# Side-chain swaps in a minibinder against a Methylobacterium carrier domain-containing protein

The starting design was a 74-residue minibinder whose two helices lay against a carrier domain-containing protein from Methylobacterium. All structures were computed, and every statement about binding rests on a prediction for the interface rather than a measurement.

Target sequence: MASAQEIRSILARHGTLARTIDRISDDDCLFDNGLDSFGAVQVMMDLEDHFEIQFPEHLLSREVFSTVRNIQRFVSAQVLRAAA

Starting design: MTLRERKRAAVKARFAAIEQGPKKILDPKFDKLGAEAKGKAGKKEVDRQFFLEMRAALKPIRAEEQKEADVEDN

Modelled complex:
């Protein structure tokens, strides 16, 4: 299962979030706290590489990357699906 | 500025221009998708295509970065 700490570590690789991620809660909107669409796509690709998953196309939206909690939920679901 | 940095900056600029609000004529594919979008489901499809196209544009750049990182540390 993907942990919030793993997610935060990946988010911190992307410039503007590195300085704020410690102050952002699991339910705070990342796009309001420095994430942009360009950064979100890079985070998605880092998540795919780190967890060895692929996000299905129906998950490619701003909603998935809106909070740490959403990212954790969707990544964990994809990890379980890959393991099955 | 390195070639990879210029490529990433170009991708960022292209997709920022597409994202800035009402549809732009800078990218004919997204202009057509925006014109065909109807209601909430249509807007969600445009958003999905936006992310797919940006990922496709960034994927080769990231592959080059990984390859060069294996040869040198910066």
């Amino acid at each position: 299962m993907a942990s919030a700490q793993e997610i935060r570590s990946i988010l911190a690789r992307h410039g503007t979030l590195a300085r704020t991620i410690d102050r952002i809660s699991d339910d705070d909107c990342l796009f309001d706290n420095g994430l942009d669409s360009f950064g979100a796509v890079q985070v998605m690709m880092d998540l795919e590489d780190h967890f060895e998953i692929q996000f299905p196309e129906h998950l490619l939206s701003r909603e998935v990357f809106s909070t740490v909690r959403n990212i954790q939920r969707f990544v964990s679901a994809q990890v379980l699906r890959a393991a099955a | 500025m390195t070639l990879r940095e210029r490529k990433r900056a170009a991708v960022k600029a292209r997709f920022a221009a597409i994202e800035q609000g009402p549809k732009k004529i800078l990218d004919p594919k997204f202009d057509k998708l925006g014109a065909e979008a109807k209601g909430k489901a249509g807007k969600k499809e445009v958003d999905r295509q936006f992310f797919l196209e940006m990922r496709a544009a960034l994927k080769p750049i990231r592959a080059e970065e990984q390859k060069e990182a294996d040869v040198e540390d910066n």

Target residues are marked as such throughout, and all others belong to the binder. On helix 1, Arg8, Val11 and Lys12 gathered around target Phe38. Helix 2 supplied most of the interface, laying Phe50, Phe51, Leu52, Met54 and Leu58 across a largely nonpolar surface that included target Phe38, Val41, Met45 and Leu60. Further along, Arg55 and Arg62 met an acidic patch formed by target Asp46, Glu48 and Asp49.

Each step applied a pair of swaps to the template, meaning the best design up to that point, and was judged against it.

## The central patch and its acidic edge

In step 1, Glu19 to Gln with Met54 to Ile was predicted to impair binding. Glu19 had hydrogen-bonded to target Ser37 and formed a salt bridge with target Arg62, while Met54 had covered target Ser37, Phe38 and Val41. The variant could not be placed reliably. Either the lost charge or the stiffer, branched isoleucine may have been responsible.

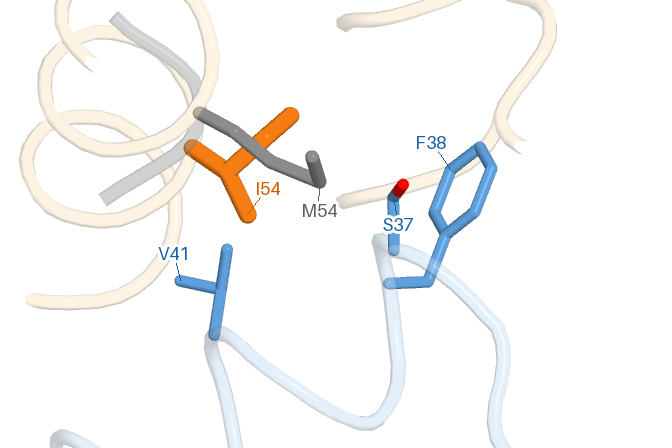
Met54 to Ile beside target Ser37, Phe38 and Val41, with the old side chain in gray, the new one in orange and target residues in blue. Only one of the repeated predictions is pictured each time, with dashes for its possible hydrogen bonds; only those that persist from model to model count as bonds in the text.

Step 2, Lys59 to Arg and Arg62 to Trp, was predicted to be neutral, and the template was retained. Trp62 gave up the salt bridges to target Asp46 and Asp49, but lay against target His14, Gln42, Met45 and Asp46 and hydrogen-bonded to target Asp49. Arg59 stayed on target Met45 and added salt bridges to target Glu48 and Asp49, so gains and losses may have cancelled.

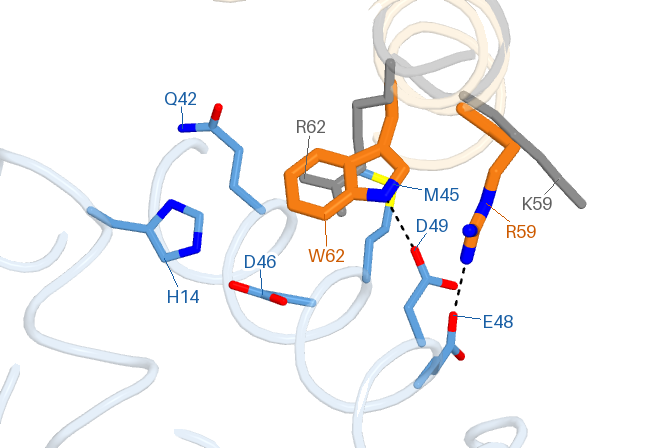
Arg62 to Trp and Lys59 to Arg, with target His14, Gln42, Met45, Asp46, Glu48 and Asp49.

For Phe50 to Thr and Arg62 to Glu, in step 3, the predicted effect was negative. No dependable pose emerged. Threonine removed the ring that had rested on target Ser37, and glutamate would probably be repelled by target Asp46 and Asp49, the former partners of the arginine.

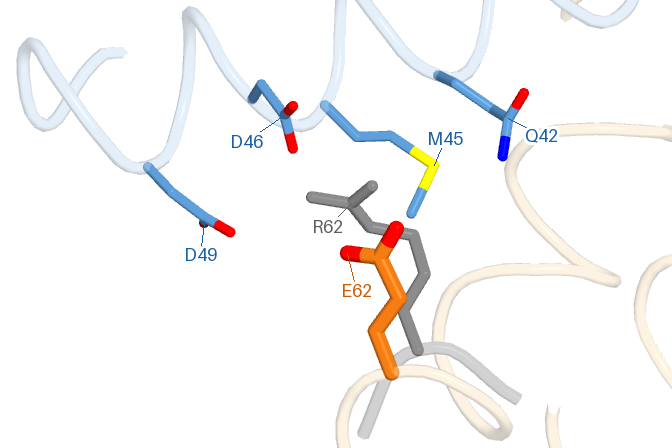
Arg62 to Glu, with target Gln42, Met45, Asp46 and Asp49.

## Around target Ser37, Phe38 and Glu57

Step 4 combined Val11 to Ala with Lys12 to Tyr and was predicted to be deleterious. Both original helix 1 residues had leaned on target Phe38. Alanine offers less surface to an aromatic ring, and tyrosine is less adaptable than lysine, but the position of the variant was too uncertain to confirm either explanation.

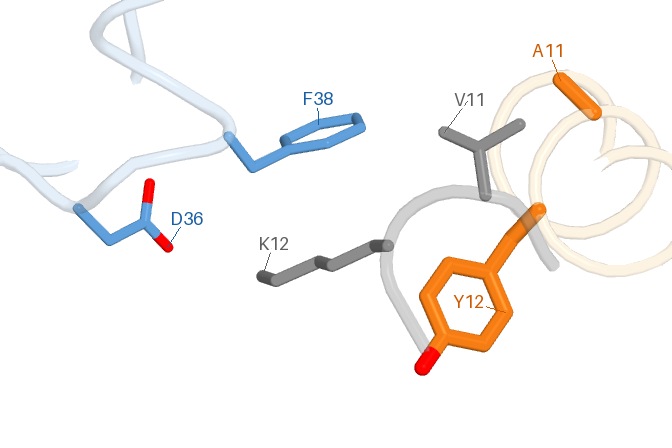
Lys12 to Tyr and Val11 to Ala, laid onto the template's pose near target Asp36 and Phe38.

Phe50 to His and Leu52 to Arg, in step 5, were predicted to be damaging. Phe50 had contacted target Ser37, and Leu52 had contacted target Glu57 and Leu60. Making both sites more polar plausibly weakened nonpolar packing, although no trustworthy model of the new contacts was obtained.

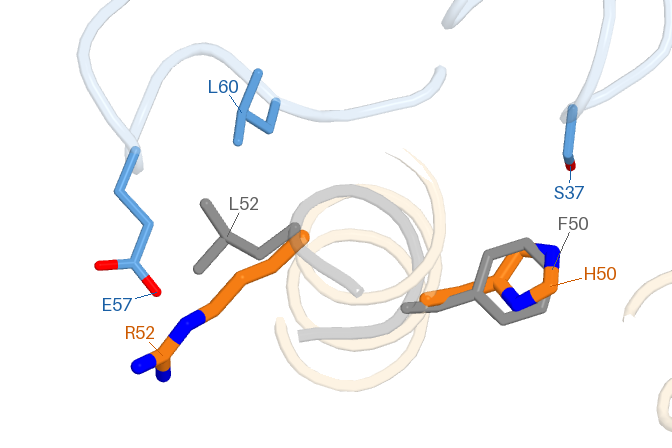
Leu52 to Arg and Phe50 to His, with target Ser37, Glu57 and Leu60.

In step 6, Lys12 to Ala with Phe50 to Gln was predicted to impair binding. The swaps removed the long chain beside target Phe38 and the ring beside target Ser37. The binding geometry was unresolved, so reduced coverage of this corner was only a possible cause. The starting design remained the template.

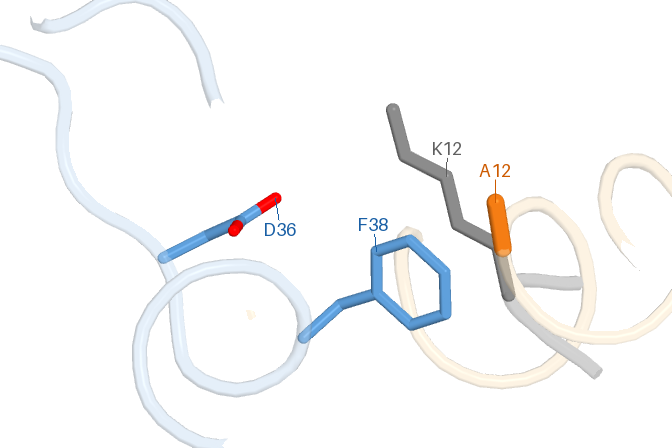
Lys12 to Ala, with target Asp36 and Phe38.

In step 7, Phe50 to Tyr with Leu52 to Ile was predicted to improve binding greatly, and the variant became the template. Tyr50 kept the contact with target Ser37, extended over target Phe38 and Val41, and hydrogen-bonded to the backbone of target Phe38. Ile52 held target Glu57 but no longer target Leu60.

Helix 1 also changed partners. Lys23 replaced Val11 and Lys12 against target Phe38, and the hydrogen bond from Glu19 moved from target Ser37 to target Gln42. On helix 2, Phe51 gained target Ala40. A ring tipped with a hydroxyl appeared well suited to a site offering both nonpolar surface and accessible backbone, though neither swap was tested alone.

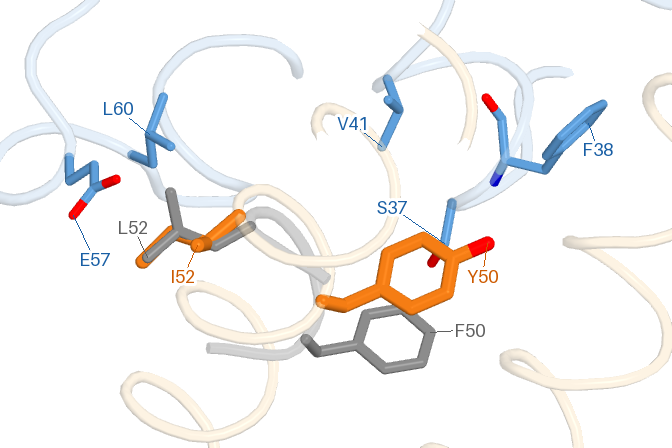
Phe50 to Tyr and Leu52 to Ile, with target Ser37, Phe38, Val41, Glu57 and Leu60.

The predicted effect of step 8, Gln20 to Met and Ile52 to Tyr, was strongly negative. Met20 lost the faint contact of glutamine with target Phe38, and Tyr52 only grazed target Glu57 and Leu60. Lys12 displaced Lys23 at target Phe38, and hydrogen bonds were lost from Glu19 to target Gln42 and from Arg48 to the backbone of target Glu57. The bulky ring may have altered how the binder sat.

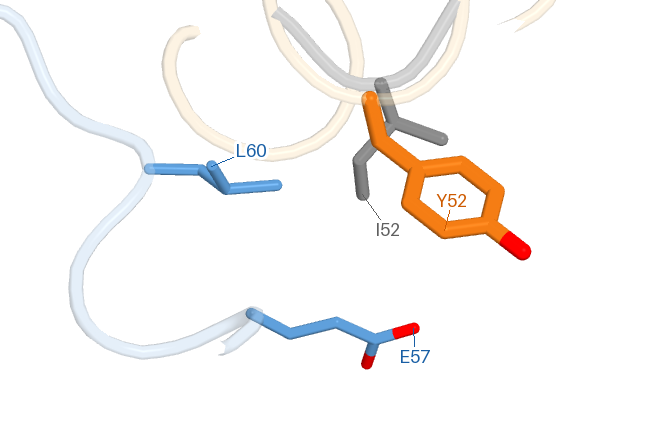
Ile52 to Tyr, with target Glu57 and Leu60.

## Target Met45 and the neighbouring pocket

Step 9, Arg48 to Lys and Leu58 to Tyr, was predicted to be deleterious. Arg48 had bonded to the backbone of target Glu57 and lain against target Leu60, whereas the shorter lysine merely brushed them. Tyr58 still covered target Phe38 and Met45. Lys59 gained salt bridges to target Glu48 and Asp49, but these apparently did not offset losses that included the hydrogen bonds of Glu19 and Tyr50.

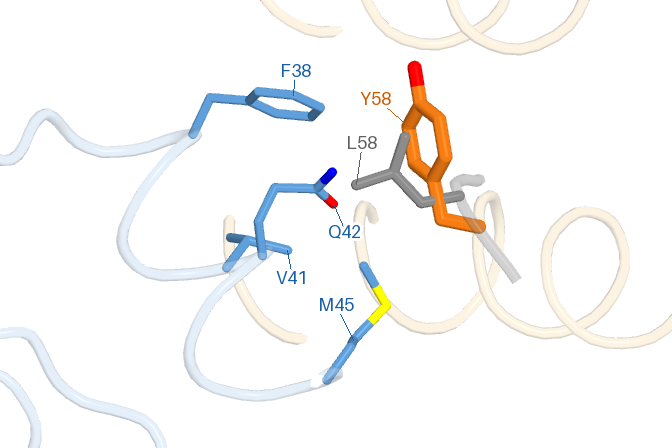
Leu58 to Tyr, with target Phe38, Val41, Gln42 and Met45.

Glu5 to Gln and Arg62 to Trp, in step 10, were predicted to impair binding. Position 5 had no stable target contact before or after. Trp62 rested on target Gln42 and Met45 without the salt bridges to target Asp46 and Asp49, and Tyr50 lost its backbone hydrogen bond. The same tryptophan had been tolerated in step 2, perhaps because Arg59 compensated there, although the template also differed.

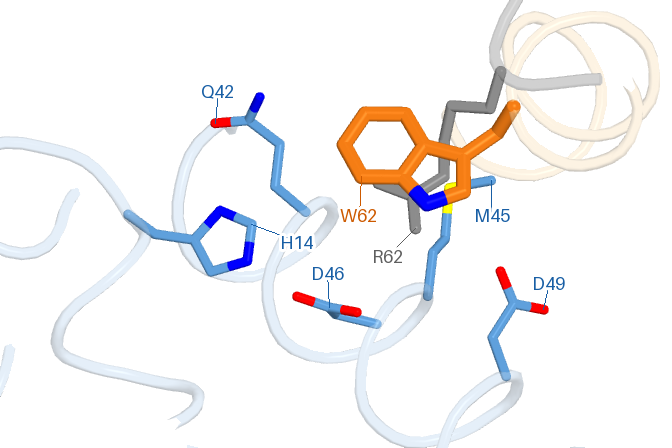
Arg62 to Trp, with target His14, Gln42, Met45, Asp46 and Asp49.

Step 11 paired Phe51 to Arg with Leu58 to Phe and was predicted to be severely damaging. Phe51 had filled a pocket lined by target Ala40, Val41, Met44, Leu60, Ser61, Arg62 and Phe65, and Leu58 had spanned target Phe38 and Met45. No credible complex was obtained. Burying a charge in that mostly nonpolar pocket would probably be costly, and the larger ring at position 58 may have contributed.

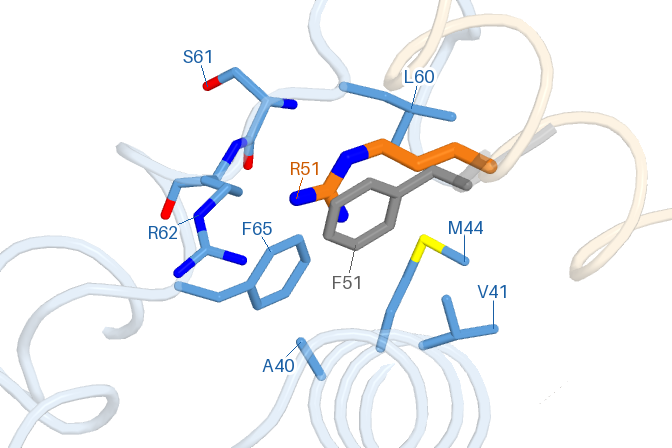
Phe51 to Arg, laid onto the template's pose among target Ala40, Val41, Met44, Leu60, Ser61, Arg62 and Phe65.

Step 12 paired Lys59 to Arg with Ala69 to Leu and was predicted to be beneficial, so both swaps entered the template. Arg59 settled against target Met45, which lysine had only skimmed, while Arg62 lost its salt bridge to target Asp49. Position 69 made no lasting target contact with either side chain. Closer packing on the methionine may have helped, but the contacts explained the gain only in part.

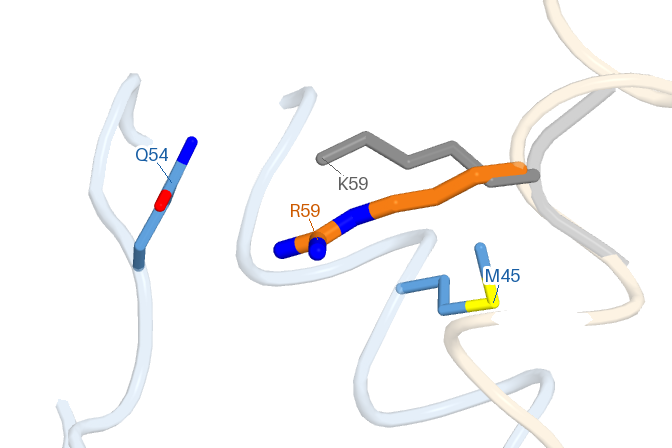
Lys59 to Arg, with target Met45 and Gln54.

## Along the target helix from Ser37 to Asp49

In step 13, Glu19 to Leu with Gln20 to His was predicted to be tolerated, without a gain that would change the template. Leu19 could not keep the hydrogen bond to target Gln42, and His20, like glutamine, only brushed target Phe38. Arg62 regained target Asp49 as Arg59 left target Met45. The hydrogen bond from Glu19 therefore seemed dispensable.

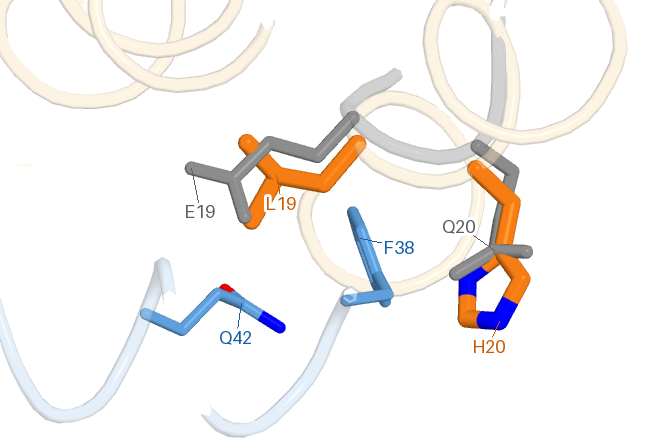
Glu19 to Leu and Gln20 to His, with target Phe38 and Gln42.

Gln20 to Met and Arg55 to Trp, in step 14, were predicted to be highly deleterious. Gln20 had hardly reached the target, but Arg55 had stretched across target Met44 and Met45, paired with target Glu48 and hydrogen-bonded to the backbone of target Phe55. A rigid, neutral indole probably could not reproduce that combination, though the variant had no reliable placement to inspect.

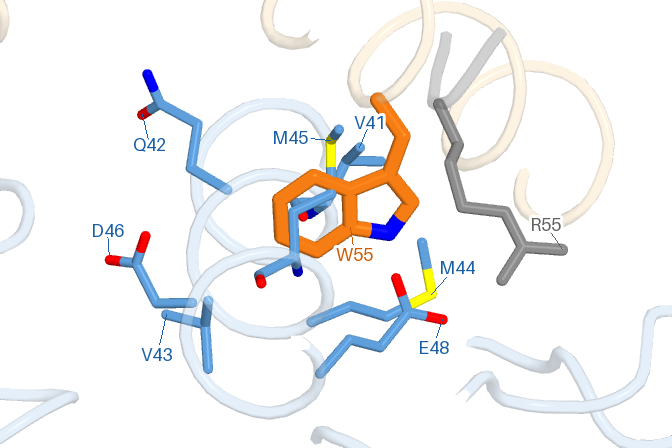
Arg55 to Trp, laid onto the template's pose near target Val41, Met44, Met45 and Glu48.

For step 15, Tyr50 to Thr and Arg59 to Val, the predicted effect was strongly negative. The arrangement of the complex was uncertain. Threonine was presumably too short to replace the packing and hydrogen bond of tyrosine at target Phe38, and valine to reach target Met45. Both are also beta-branched residues, which tend to suit helices poorly.

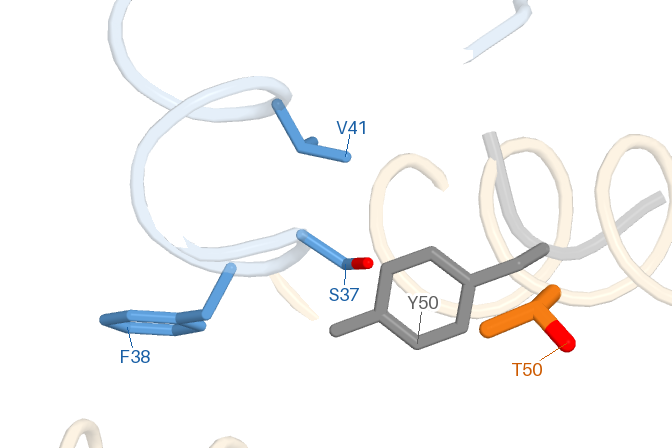
Tyr50 to Thr, with target Ser37, Phe38 and Val41.

Step 16, Glu19 to His and Arg55 to Thr, was predicted to impair binding sharply. His19 lost the hydrogen bond to target Gln42. Thr55 still touched target Met44 and Met45 but reached neither target Glu48 nor the backbone of target Phe55. Arg59 took over the salt bridge, while Arg48 lost its backbone bond. Since position 19 had accepted leucine, shortening Arg55 was the likelier cause.

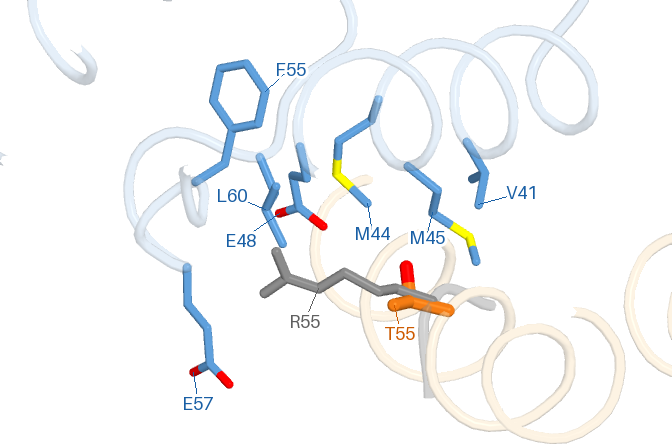
Arg55 to Thr, with target Val41, Met44, Met45, Glu48, Phe55, Glu57 and Leu60.

Ile52 to Thr and Arg62 to Leu, in step 17, were predicted to be very damaging. Thr52 made only glancing contact with target Glu57 and Leu60, and Leu62 kept target Met45 but could not pair with target Asp46. Ile18 gained target Phe38, yet Glu19, Arg48 and Tyr50 all lost their hydrogen bonds, suggesting a disturbance well beyond the swapped sites.

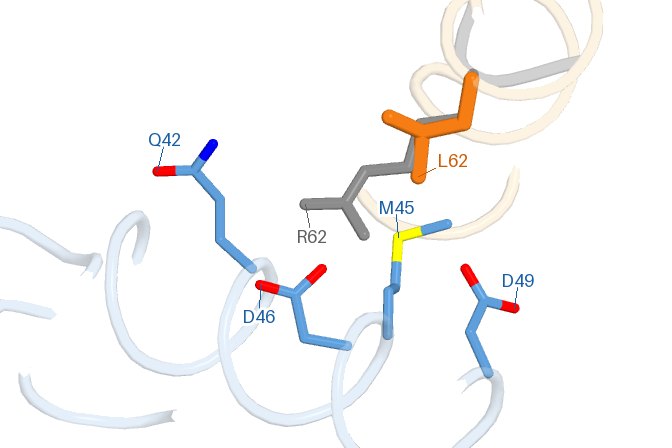
Arg62 to Leu, with target Gln42, Met45, Asp46 and Asp49.

## The aromatic pair around target Val41

In step 18, Tyr50 to Ile with Met54 to Val was predicted to be deleterious. Val54 preserved the contacts with target Phe38 and Val41, whereas Ile50 retained only target Ser37 and lost the hydrogen bond. Packing by Arg48, Phe51 and Ile52 also thinned. Lys23 gained a salt bridge to target Asp36, but Asp27 approached the same acid, and repulsion may have offset that gain.

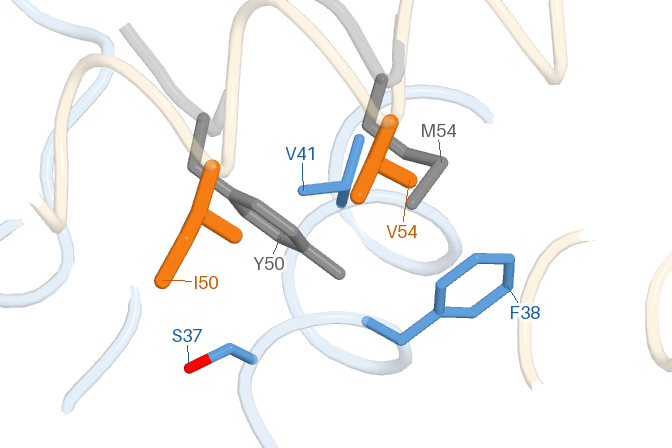
Tyr50 to Ile and Met54 to Val, with target Ser37, Phe38 and Val41.

Step 19, Phe51 to Trp and Arg62 to Thr, was predicted to impair binding severely. Trp51 occupied much the same pocket, losing only target Arg62, whose backbone now bonded to Asp47. Thr62 had no steady contact where arginine had engaged target Met45 and Asp46, and Glu19, Arg48 and Arg59 also lost contacts. Crowding of the pocket, release of the acidic edge, or both could account for the result.

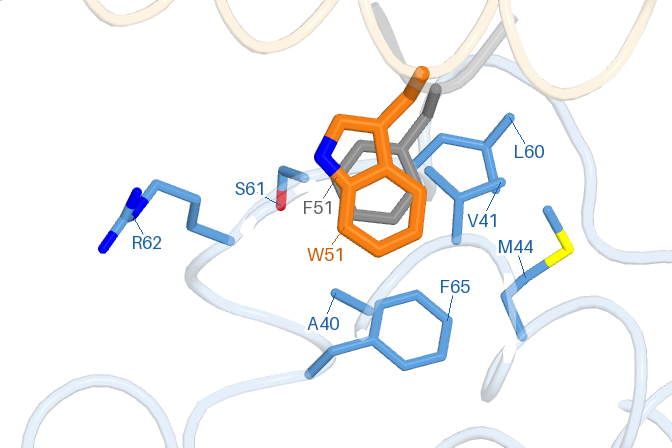
Phe51 to Trp, with target Ala40, Val41, Met44, Leu60, Ser61, Arg62 and Phe65.

## The whole interface

The best design overall was the template from step 12, carrying Phe50 to Tyr, Leu52 to Ile, Lys59 to Arg and Ala69 to Leu. Its interface was modelled with confidence, and the swaps together were predicted to improve binding greatly over the start.

Final design: MTLRERKRAAVKARFAAIEQGPKKILDPKFDKLGAEAKGKAGKKEVDRQYFIEMRAALRPIRAEEQKELDVEDN

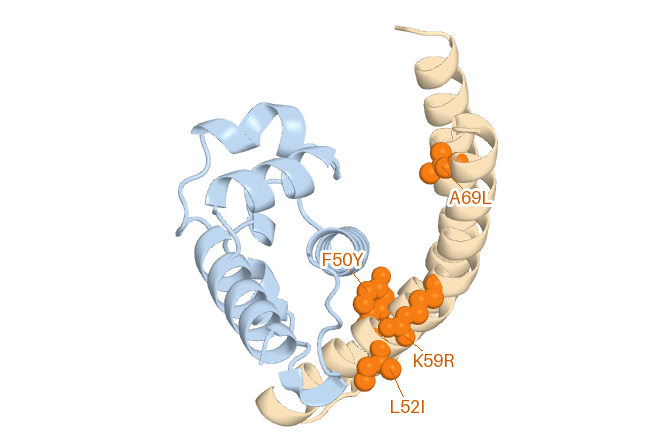
The final complex, with the target in pale blue, the binder in pale orange and side chains that differ from the start as orange spheres.

The predictions favored an interface carried by helix 2, with a nonpolar centre flanked by arginines, although paired swaps left each individual preference an inference. At the centre, they favored tyrosine at position 50 to cover target Phe38 and bond to its backbone, and phenylalanine at 51 to fill the pocket beside target Met44 and Phe65. Nonaromatic, hydrophobic side chains at 52, 54 and 58 completed the packing.

At the edges, the predictions favored long, positively charged side chains that combine packing with polar reach: Arg48 for the backbone of target Glu57, Arg55 for target Glu48 and the backbone of target Phe55, and Arg62 for target Asp46, with Arg59 resting on target Met45. Positions 19 and 20 on helix 1 appeared more permissive. The predictions disfavored variants with small or nonaromatic residues or histidine at 50, added bulk or charge at 51 and 52, aromatic rings at 58, replacement of Arg55, or uncompensated loss of the positive charge at 62.